# Nanobody mutations against a Kangiellaceae rhodanese domain protein

The target is a rhodanese domain protein from Kangiellaceae: MSTFEWQESDQVQLISPEQLKQWASQQDAPLVIDVRNEDEHKTDKQQLKFVIDESLKNIPITEFGSHINQLDPDQPIVLVCQVGQKSFNAASLLIQADFSCVYSLHGGMEALKRSEE

The starting nanobody, numbered sequentially along its chain, is: EVQLLESGGGLVQPGGSLRLSCAASGFTFSKSIMSWVRQAPGKGPEWVSGIGGDGDFIWYARSVKGRFTISRDNSKNTLYLQMNSLRAEDTAVYYCARFDLDSDYPITPLGSPYRGQGTLVTVSS

Modelled complex:
Amino acid sequence: MSTFEWQESDQVQLISPEQLKQWASQQDAPLVIDVRNEDEHKTDKQQLKFVIDESLKNIPITEFGSHINQLDPDQPIVLVCQVGQKSFNAASLLIQADFSCVYSLHGGMEALKRSEE
Amino acid sequence: EVQLLESGGGLVQPGGSLRLSCAASGFTFSKSIMSWVRQAPGKGPEWVSGIGGDGDFIWYARSVKGRFTISRDNSKNTLYLQMNSLRAEDTAVYYCARFDLDSDYPITPLGSPYRGQGTLVTVSS
Repeated sequence: MSTFEWQESDQVQLISPEQLKQWASQQDAPLVIDVRNEDEHKTDKQQLKFVIDESLKNIPITEFGSHINQLDPDQPIVLVCQVGQKSFNAASLLIQADFSCVYSLHGGMEALKRSEE
Repeated sequence: EVQLLESGGGLVQPGGSLRLSCAASGFTFSKSIMSWVRQAPGKGPEWVSGIGGDGDFIWYARSVKGRFTISRDNSKNTLYLQMNSLRAEDTAVYYCARFDLDSDYPITPLGSPYRGQGTLVTVSS
């Protein structure tokens, strides 16, 4: 039985689809934030539901900066976008705002979908 | 074309105050996360403060928290930095920058590559 051993960092960390699936199944599962627009999120929500449903939020990238003060900076967070670039940018902002545990999904939703095939 | 024009710098004694301004054009200012970055002589650039598009989220580098106040006026496309209790170590050229989260390439903590000419702040007795 393997576990994902997350860690605090002052830098953005990358996480693979397999690591995210493992972590989401653990008692210490992270908050997962999808930064795509609402329509993209809804299209993939069924697939995300089977992996990370309990702790999933959608905060579109264009609104992301206005929601940060509502997030717990000590809570582990994984950011997701379509291919991983915009989620990395959003993660960089959280690190600058002194969030202690921030990951970006490597390869984004495209990589996660391939891992489910 | 993105343009950023900083102003308001000058020579001030320790403990003094200055207010910097940044006039922005060429993008939708009210939807952009904006920041101040400074570069002291002989040093690398340092992020100072940031503000969300409608001003709801504001954050500061530890070195300036409590002394500097960032603000914006979206009707004038203008970003501000009120600097109080200035110290010698605040001496730097100050730049405003746009933090473009929607970029297709990695951004640095210092924001996008679009910066103005900067405005010099000198804190000296």

All structures and binding outcomes here are computational predictions, and none has been measured.

## Mutant 1

Binder aspartate 102, which forms a salt bridge from CDR3 to target Lys86, changes to tyrosine. The mutation is predicted to be harmless, and the starting design remains the running best. Tyr102 lies against target Ile61, Thr62 and Lys86, so added packing may offset the lost charge pair.

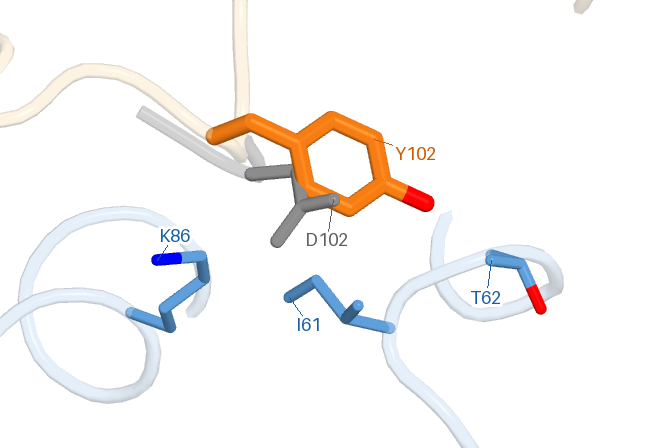
Aspartate 102 (gray) to tyrosine (orange), with target Ile61, Thr62 and Lys86 in blue. Each close-up shows one of several predicted models, with close polar atoms joined by dashes; only those that persist from model to model count as bonds in the text.

## Mutant 2

The same aspartate 102 changes to threonine. Predicted binding is about the same, and aspartate stays. Thr102 only grazes target Ile61, Lys86 and Asn89, while binder Phe99 and Ile107 gain contacts with target Ser92. The salt bridge appears dispensable.

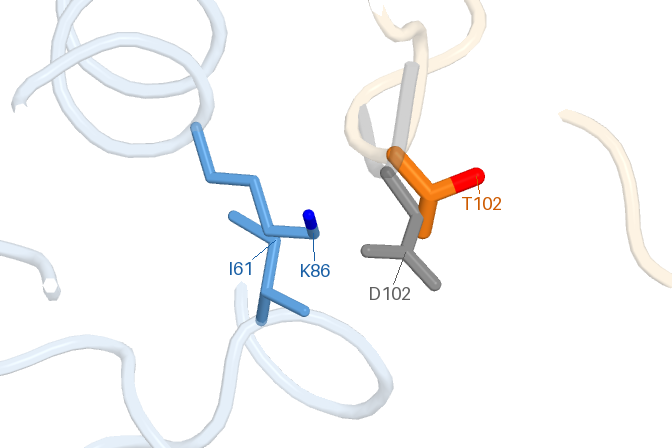
Aspartate 102 to threonine, beside target Ile61 and Lys86.

## Mutant 3

This mutant combines tryptophan 59 to phenylalanine in CDR2 with leucine 101 to aspartate in CDR3. Trp59 rests on target Leu93, Gln96 and Ala97, hydrogen bonding to Gln96, while Leu101 sits among target Ile61, Phe64, Asn89 and Leu93.

The pair is predicted to be severely damaging, and no reliable binding arrangement emerges. Burying a carboxylate in a largely hydrophobic patch is probably costly, though the smaller ring at 59 may contribute.

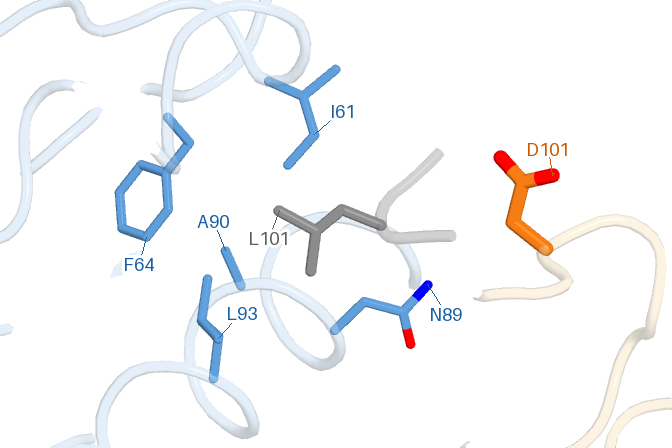
Leucine 101 to aspartate, overlaid on the earlier design's pose, with target Ile61, Phe64, Asn89 and Leu93.

## Mutant 4

In CDR3, phenylalanine 99 changes to histidine and aspartate 100 to tyrosine. Phe99 leans on target Leu93, whereas Asp100 scarcely reaches target Asn89. This is a far poorer predicted binder, and its position on the target is uncertain. A more polar ring near Leu93 or extra bulk at 100 could be responsible.

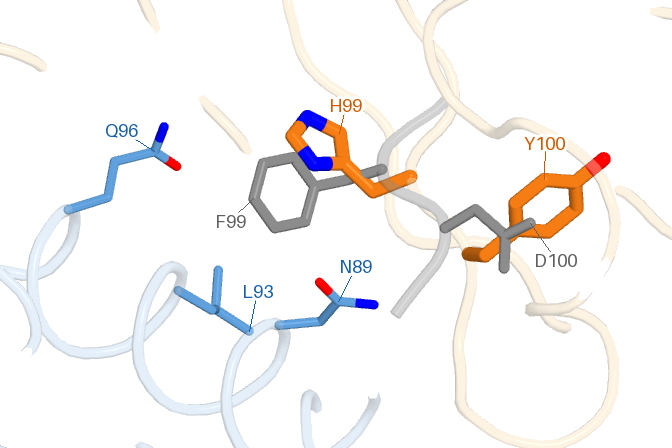
Phenylalanine 99 to histidine and aspartate 100 to tyrosine, overlaid on the earlier design's pose, with target Asn89, Leu93 and Gln96.

## Mutant 5

Phenylalanine 57 to glutamine in CDR2 comes with tyrosine 105 to histidine in CDR3. Phe57 covers target Ile68, Asn69 and Ala97, and the Tyr105 backbone hydrogen bonds to target Gln85.

The pair is predicted to be tolerated, without benefit, and is not kept. Gln57 meets target Ser66 and hydrogen bonds to Asn69, while His105 makes little contact. Binder Trp59 now reaches target Ile68, which, with the new bond, may compensate for the missing ring.

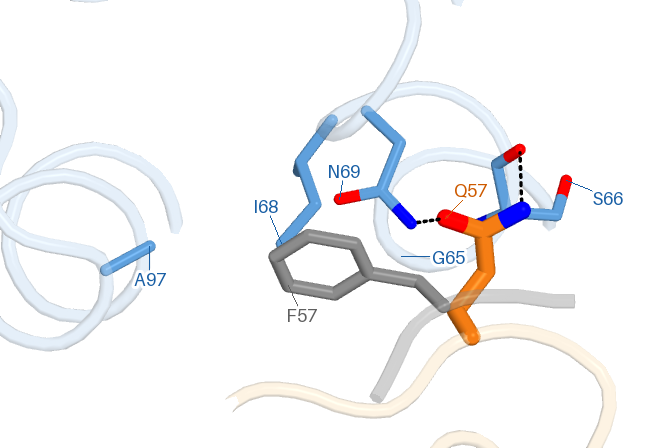
Phenylalanine 57 to glutamine, near target Ser66, Ile68, Asn69 and Ala97.

## Mutant 6

Phenylalanine 57 changes to methionine and phenylalanine 99 to histidine, replacing the rings that meet target Ile68 and Leu93, respectively. Together they are predicted to weaken binding, and the new contacts cannot be assigned with confidence. His99 also appears in mutant 4, making it a suspect, but neither mutant isolates it.

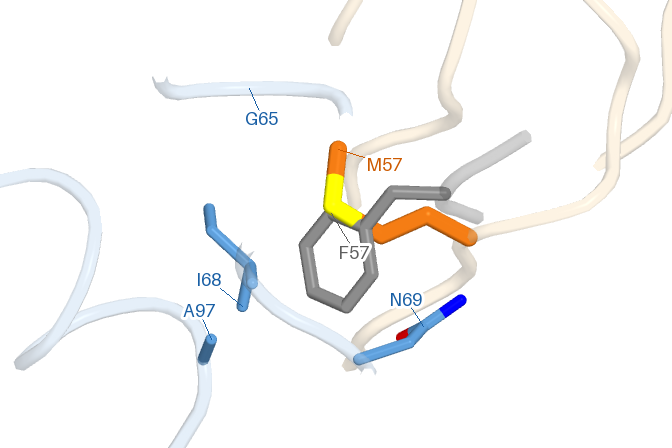
Phenylalanine 57 to methionine, with target Ile68, Asn69 and Ala97.

## Mutant 7

Phenylalanine 57, over target Ile68, Asn69 and Ala97, changes alone to arginine. This is predicted to impair binding and leaves no dependable model of the complex. Since glutamine is accommodated in mutant 5, arginine's charge or length is a likelier problem than polarity itself.

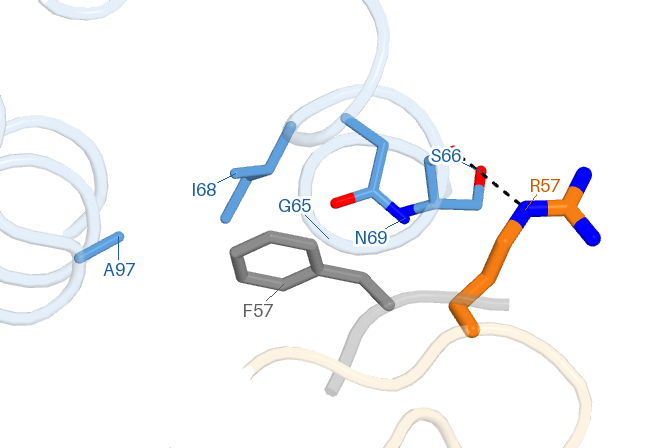
Phenylalanine 57 to arginine, beside target Ser66, Ile68, Asn69 and Ala97.

## Mutant 8

Tryptophan 59, which spans target Leu93, Gln96 and Ala97, changes to glutamine. The result is a poorer predicted binder whose placement is unclear. Glutamine can still donate a hydrogen bond, but probably cannot replace the broad indole face lying against the target helix.

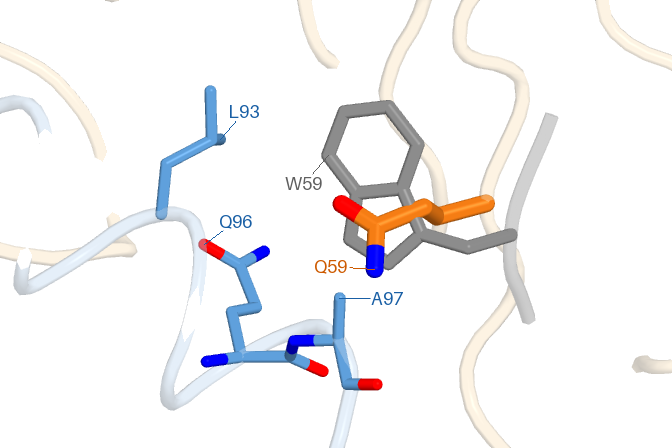
Tryptophan 59 to glutamine, with target Leu93, Gln96 and Ala97.

## Mutant 9

In CDR2, glycine 52 and aspartate 56 both change to serine. Gly52 has no consistent contact with the target, and Asp56 only brushes target Ser66 and Asn69.

The pair is predicted to strengthen binding greatly, and this mutant becomes the running best. Ser52 fits against target Gly65, and Ser56 forms a backbone hydrogen bond with target Asn69, although binder Tyr105 loses its bond to target Gln85. Gly65 has no side chain, so it plausibly leaves room that a small binder residue can fill. Either serine, or both, could account for the gain.

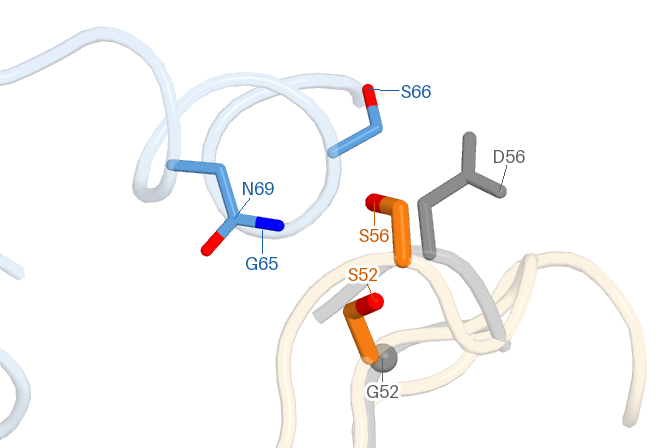
Glycine 52 to serine and aspartate 56 to serine, facing target Gly65, Ser66 and Asn69.

## Mutant 10

Serine 52, against target Gly65, changes to threonine, and aspartate 104, a CDR3 residue skimming target Gln85 and Lys86, changes to glutamate. This is a better predicted binder, and both mutations join the running best.

Thr52 keeps the Gly65 contact, and Glu104 stays peripheral. Framework Arg62 gains a salt bridge to target Asp98, while binder Ile33 leaves Gly65 and binder Trp47 loses its hydrogen bond to target Gln96. Threonine's extra methyl may fit more snugly, but this comparison cannot separate the mutations.

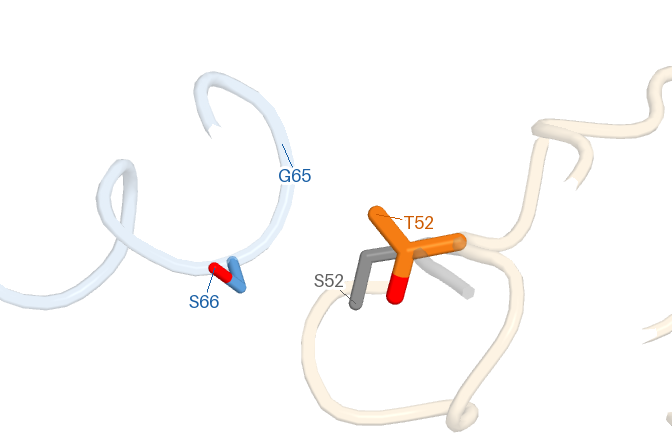
Serine 52 to threonine, beside target Gly65 and Ser66.

## Mutant 11

Threonine 52, on target Gly65, returns to serine while Glu104 stays. The reversal is predicted to be harmful, so threonine is retained. Ser52 still meets Gly65, as does binder Ile33 again, and binder Trp59 hydrogen bonds to target Gln96, but the Arg62 salt bridge disappears. This isolates a benefit of threonine, whose branched side chain may subtly alter how the nanobody sits.

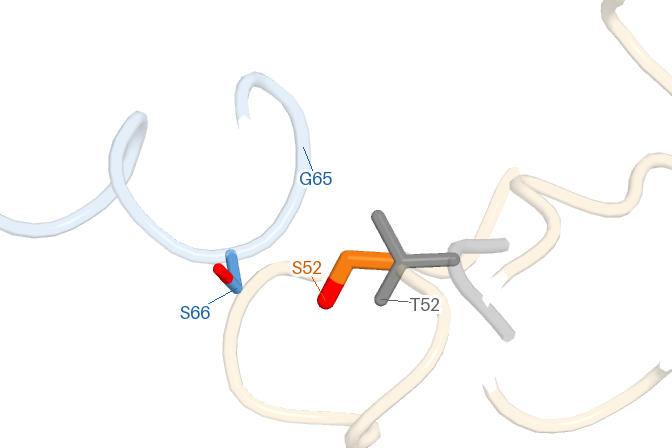
Threonine 52 to serine, with target Gly65 and Ser66.

## Mutant 12

Leucine 101, nestled among target Ile61, Phe64, Asn89 and Leu93, changes to tyrosine. This is predicted to weaken binding sharply. Tyr101 keeps the backbone hydrogen bond to Asn89 and reaches target Lys86 and Ala90, but loses Phe64. The long, flat, hydroxyl-tipped side chain probably fits this hydrophobic patch less well than leucine, despite its wider reach.

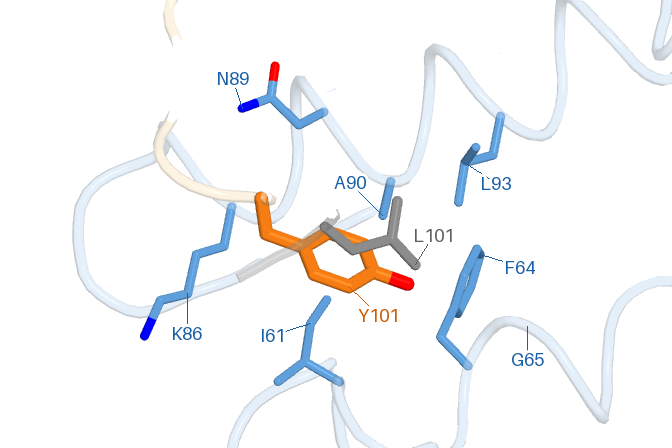
Leucine 101 to tyrosine, among target Ile61, Phe64, Lys86, Asn89, Ala90 and Leu93.

## Mutant 13

Tyrosine 105, now only lightly touching target Gln85 and Asn89, changes to aspartate. The mutation is predicted to be damaging. Asp105 is just as peripheral, so the contacts do not explain the result. One possibility is that another negative charge near binder Asp100, Asp102 and Glu104 unsettles CDR3.

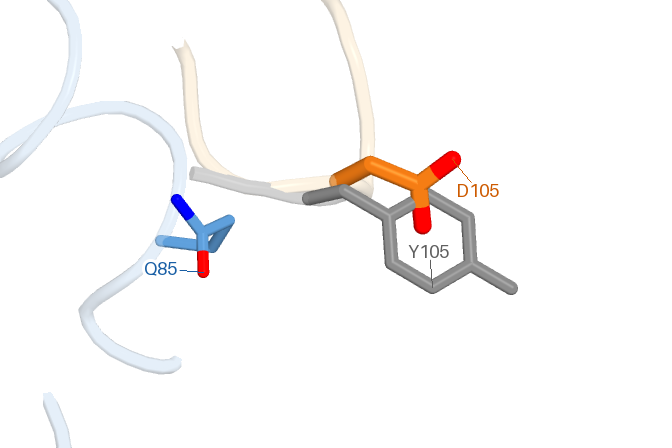
Tyrosine 105 to aspartate, near target Gln85.

## Mutant 14

Tryptophan 59 changes to tyrosine. In the running best, it covers target Leu93, Gln96 and Ala97 without a hydrogen bond. The mutant is a poorer predicted binder. Tyr59 touches the same residues and even adds a bond to Gln96, suggesting that the size of the nonpolar face matters more here than hydrogen bonding.

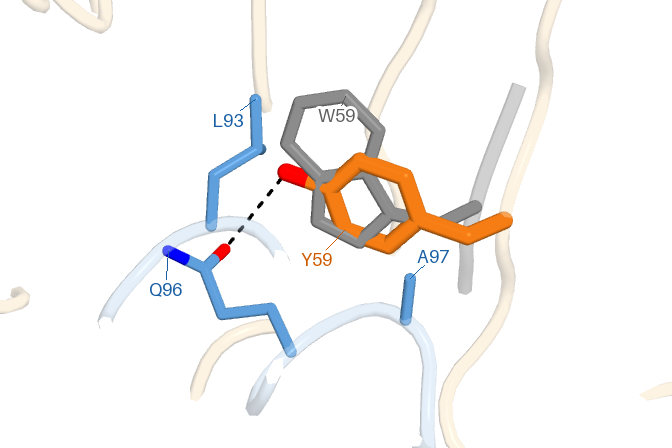
Tryptophan 59 to tyrosine, against target Leu93, Gln96 and Ala97.

## Mutant 15

Phenylalanine 99, now contacting target Leu93 and Gln96, changes to isoleucine. This is predicted to improve binding and is carried into the running best.

Ile99 itself hardly touches those residues. However, binder Tyr105 gains a backbone hydrogen bond to target Asn89, and binder Ile107 settles against target Ser92. The benefit may therefore be indirect, with a smaller but still hydrophobic residue letting CDR3 lie better along the helix.

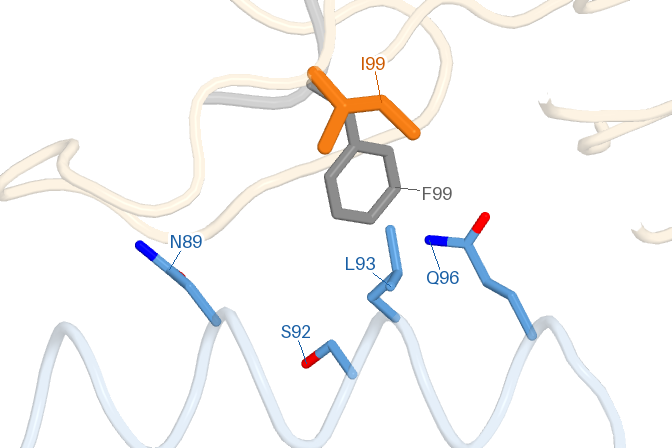
Phenylalanine 99 to isoleucine, with target Asn89, Ser92, Leu93 and Gln96.

## Mutant 16

Tryptophan 59 to tyrosine is paired with aspartate 102 to glycine. Trp59 lies across target Leu93, Gln96 and Ala97, while Asp102 touches target Ile61 and pairs with Lys86.

The combination is predicted to impair binding and is dropped. Tyr59 again hydrogen bonds to Gln96, and Gly102 makes little contact. Binder Tyr105 loses its bond to target Asn89, and binder Pro106 leaves target Gln85. Glycine may loosen the loop, but mutant 14 suggests that tyrosine alone could explain the decline.

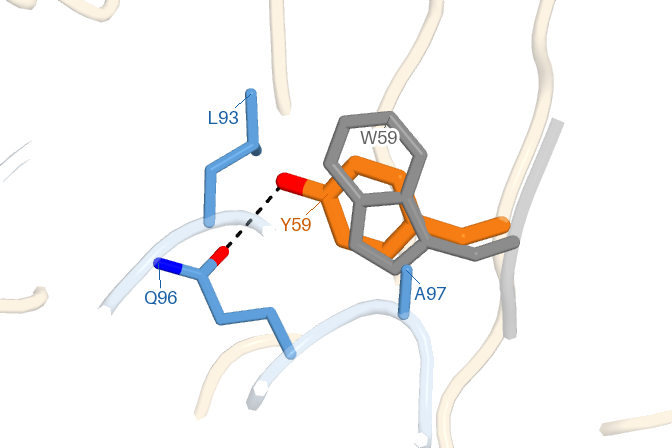
Tryptophan 59 to tyrosine, beside target Leu93, Gln96 and Ala97.

## What this target wants from a binder

The overall best is mutant 15, a far better predicted binder than the start. It carries glycine 52 to threonine, aspartate 56 to serine, phenylalanine 99 to isoleucine and aspartate 104 to glutamate.

Its sequence is: EVQLLESGGGLVQPGGSLRLSCAASGFTFSKSIMSWVRQAPGKGPEWVSGITGDGSFIWYARSVKGRFTISRDNSKNTLYLQMNSLRAEDTAVYYCARIDLDSEYPITPLGSPYRGQGTLVTVSS

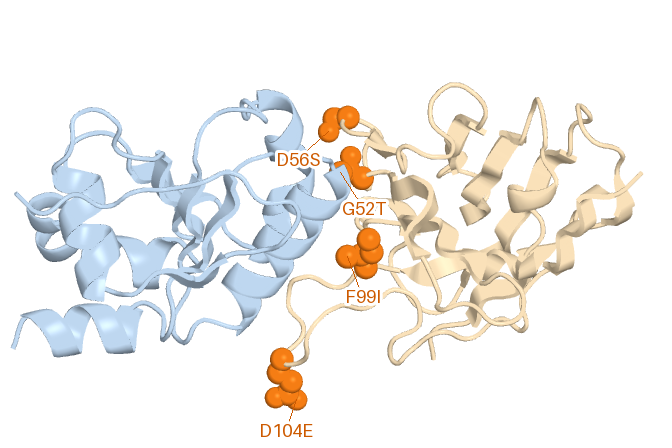
The final complex, with the target pale blue, the binder pale orange and side chains that differ from the start as orange spheres.

The predictions favor well-fitted hydrophobic side chains on the target's helices: leucine at binder position 101 against Ile61, Phe64 and Leu93, and tryptophan at 59 across Leu93, Gln96 and Ala97. Binder Phe57 extends this surface toward target Ile68, although glutamine is tolerated in one pairing. CDR3 adds backbone hydrogen bonds to target Asn89. From the framework, Trp47 rests on target Gln96, and Arg62 and Lys65 form salt bridges with target Asp98.

Around that core, the predictions favor compact residues: threonine at 52 opposite target Gly65, and isoleucine at 99, where it may help position the loop. Ser56 and Glu104 arrive with other mutations, so their own value is uncertain. Position 102 is permissive, accepting aspartate, tyrosine or threonine.

The models argue against smaller side chains at 59, tyrosine at 101, arginine at 57 and aspartate at 105. Aspartate at 101 and histidine at 99 are also suspect, though seen only in combinations. At the core positions 59 and 101, an added hydrogen bond or a wider reach is not predicted to make up for a poorer hydrophobic fit.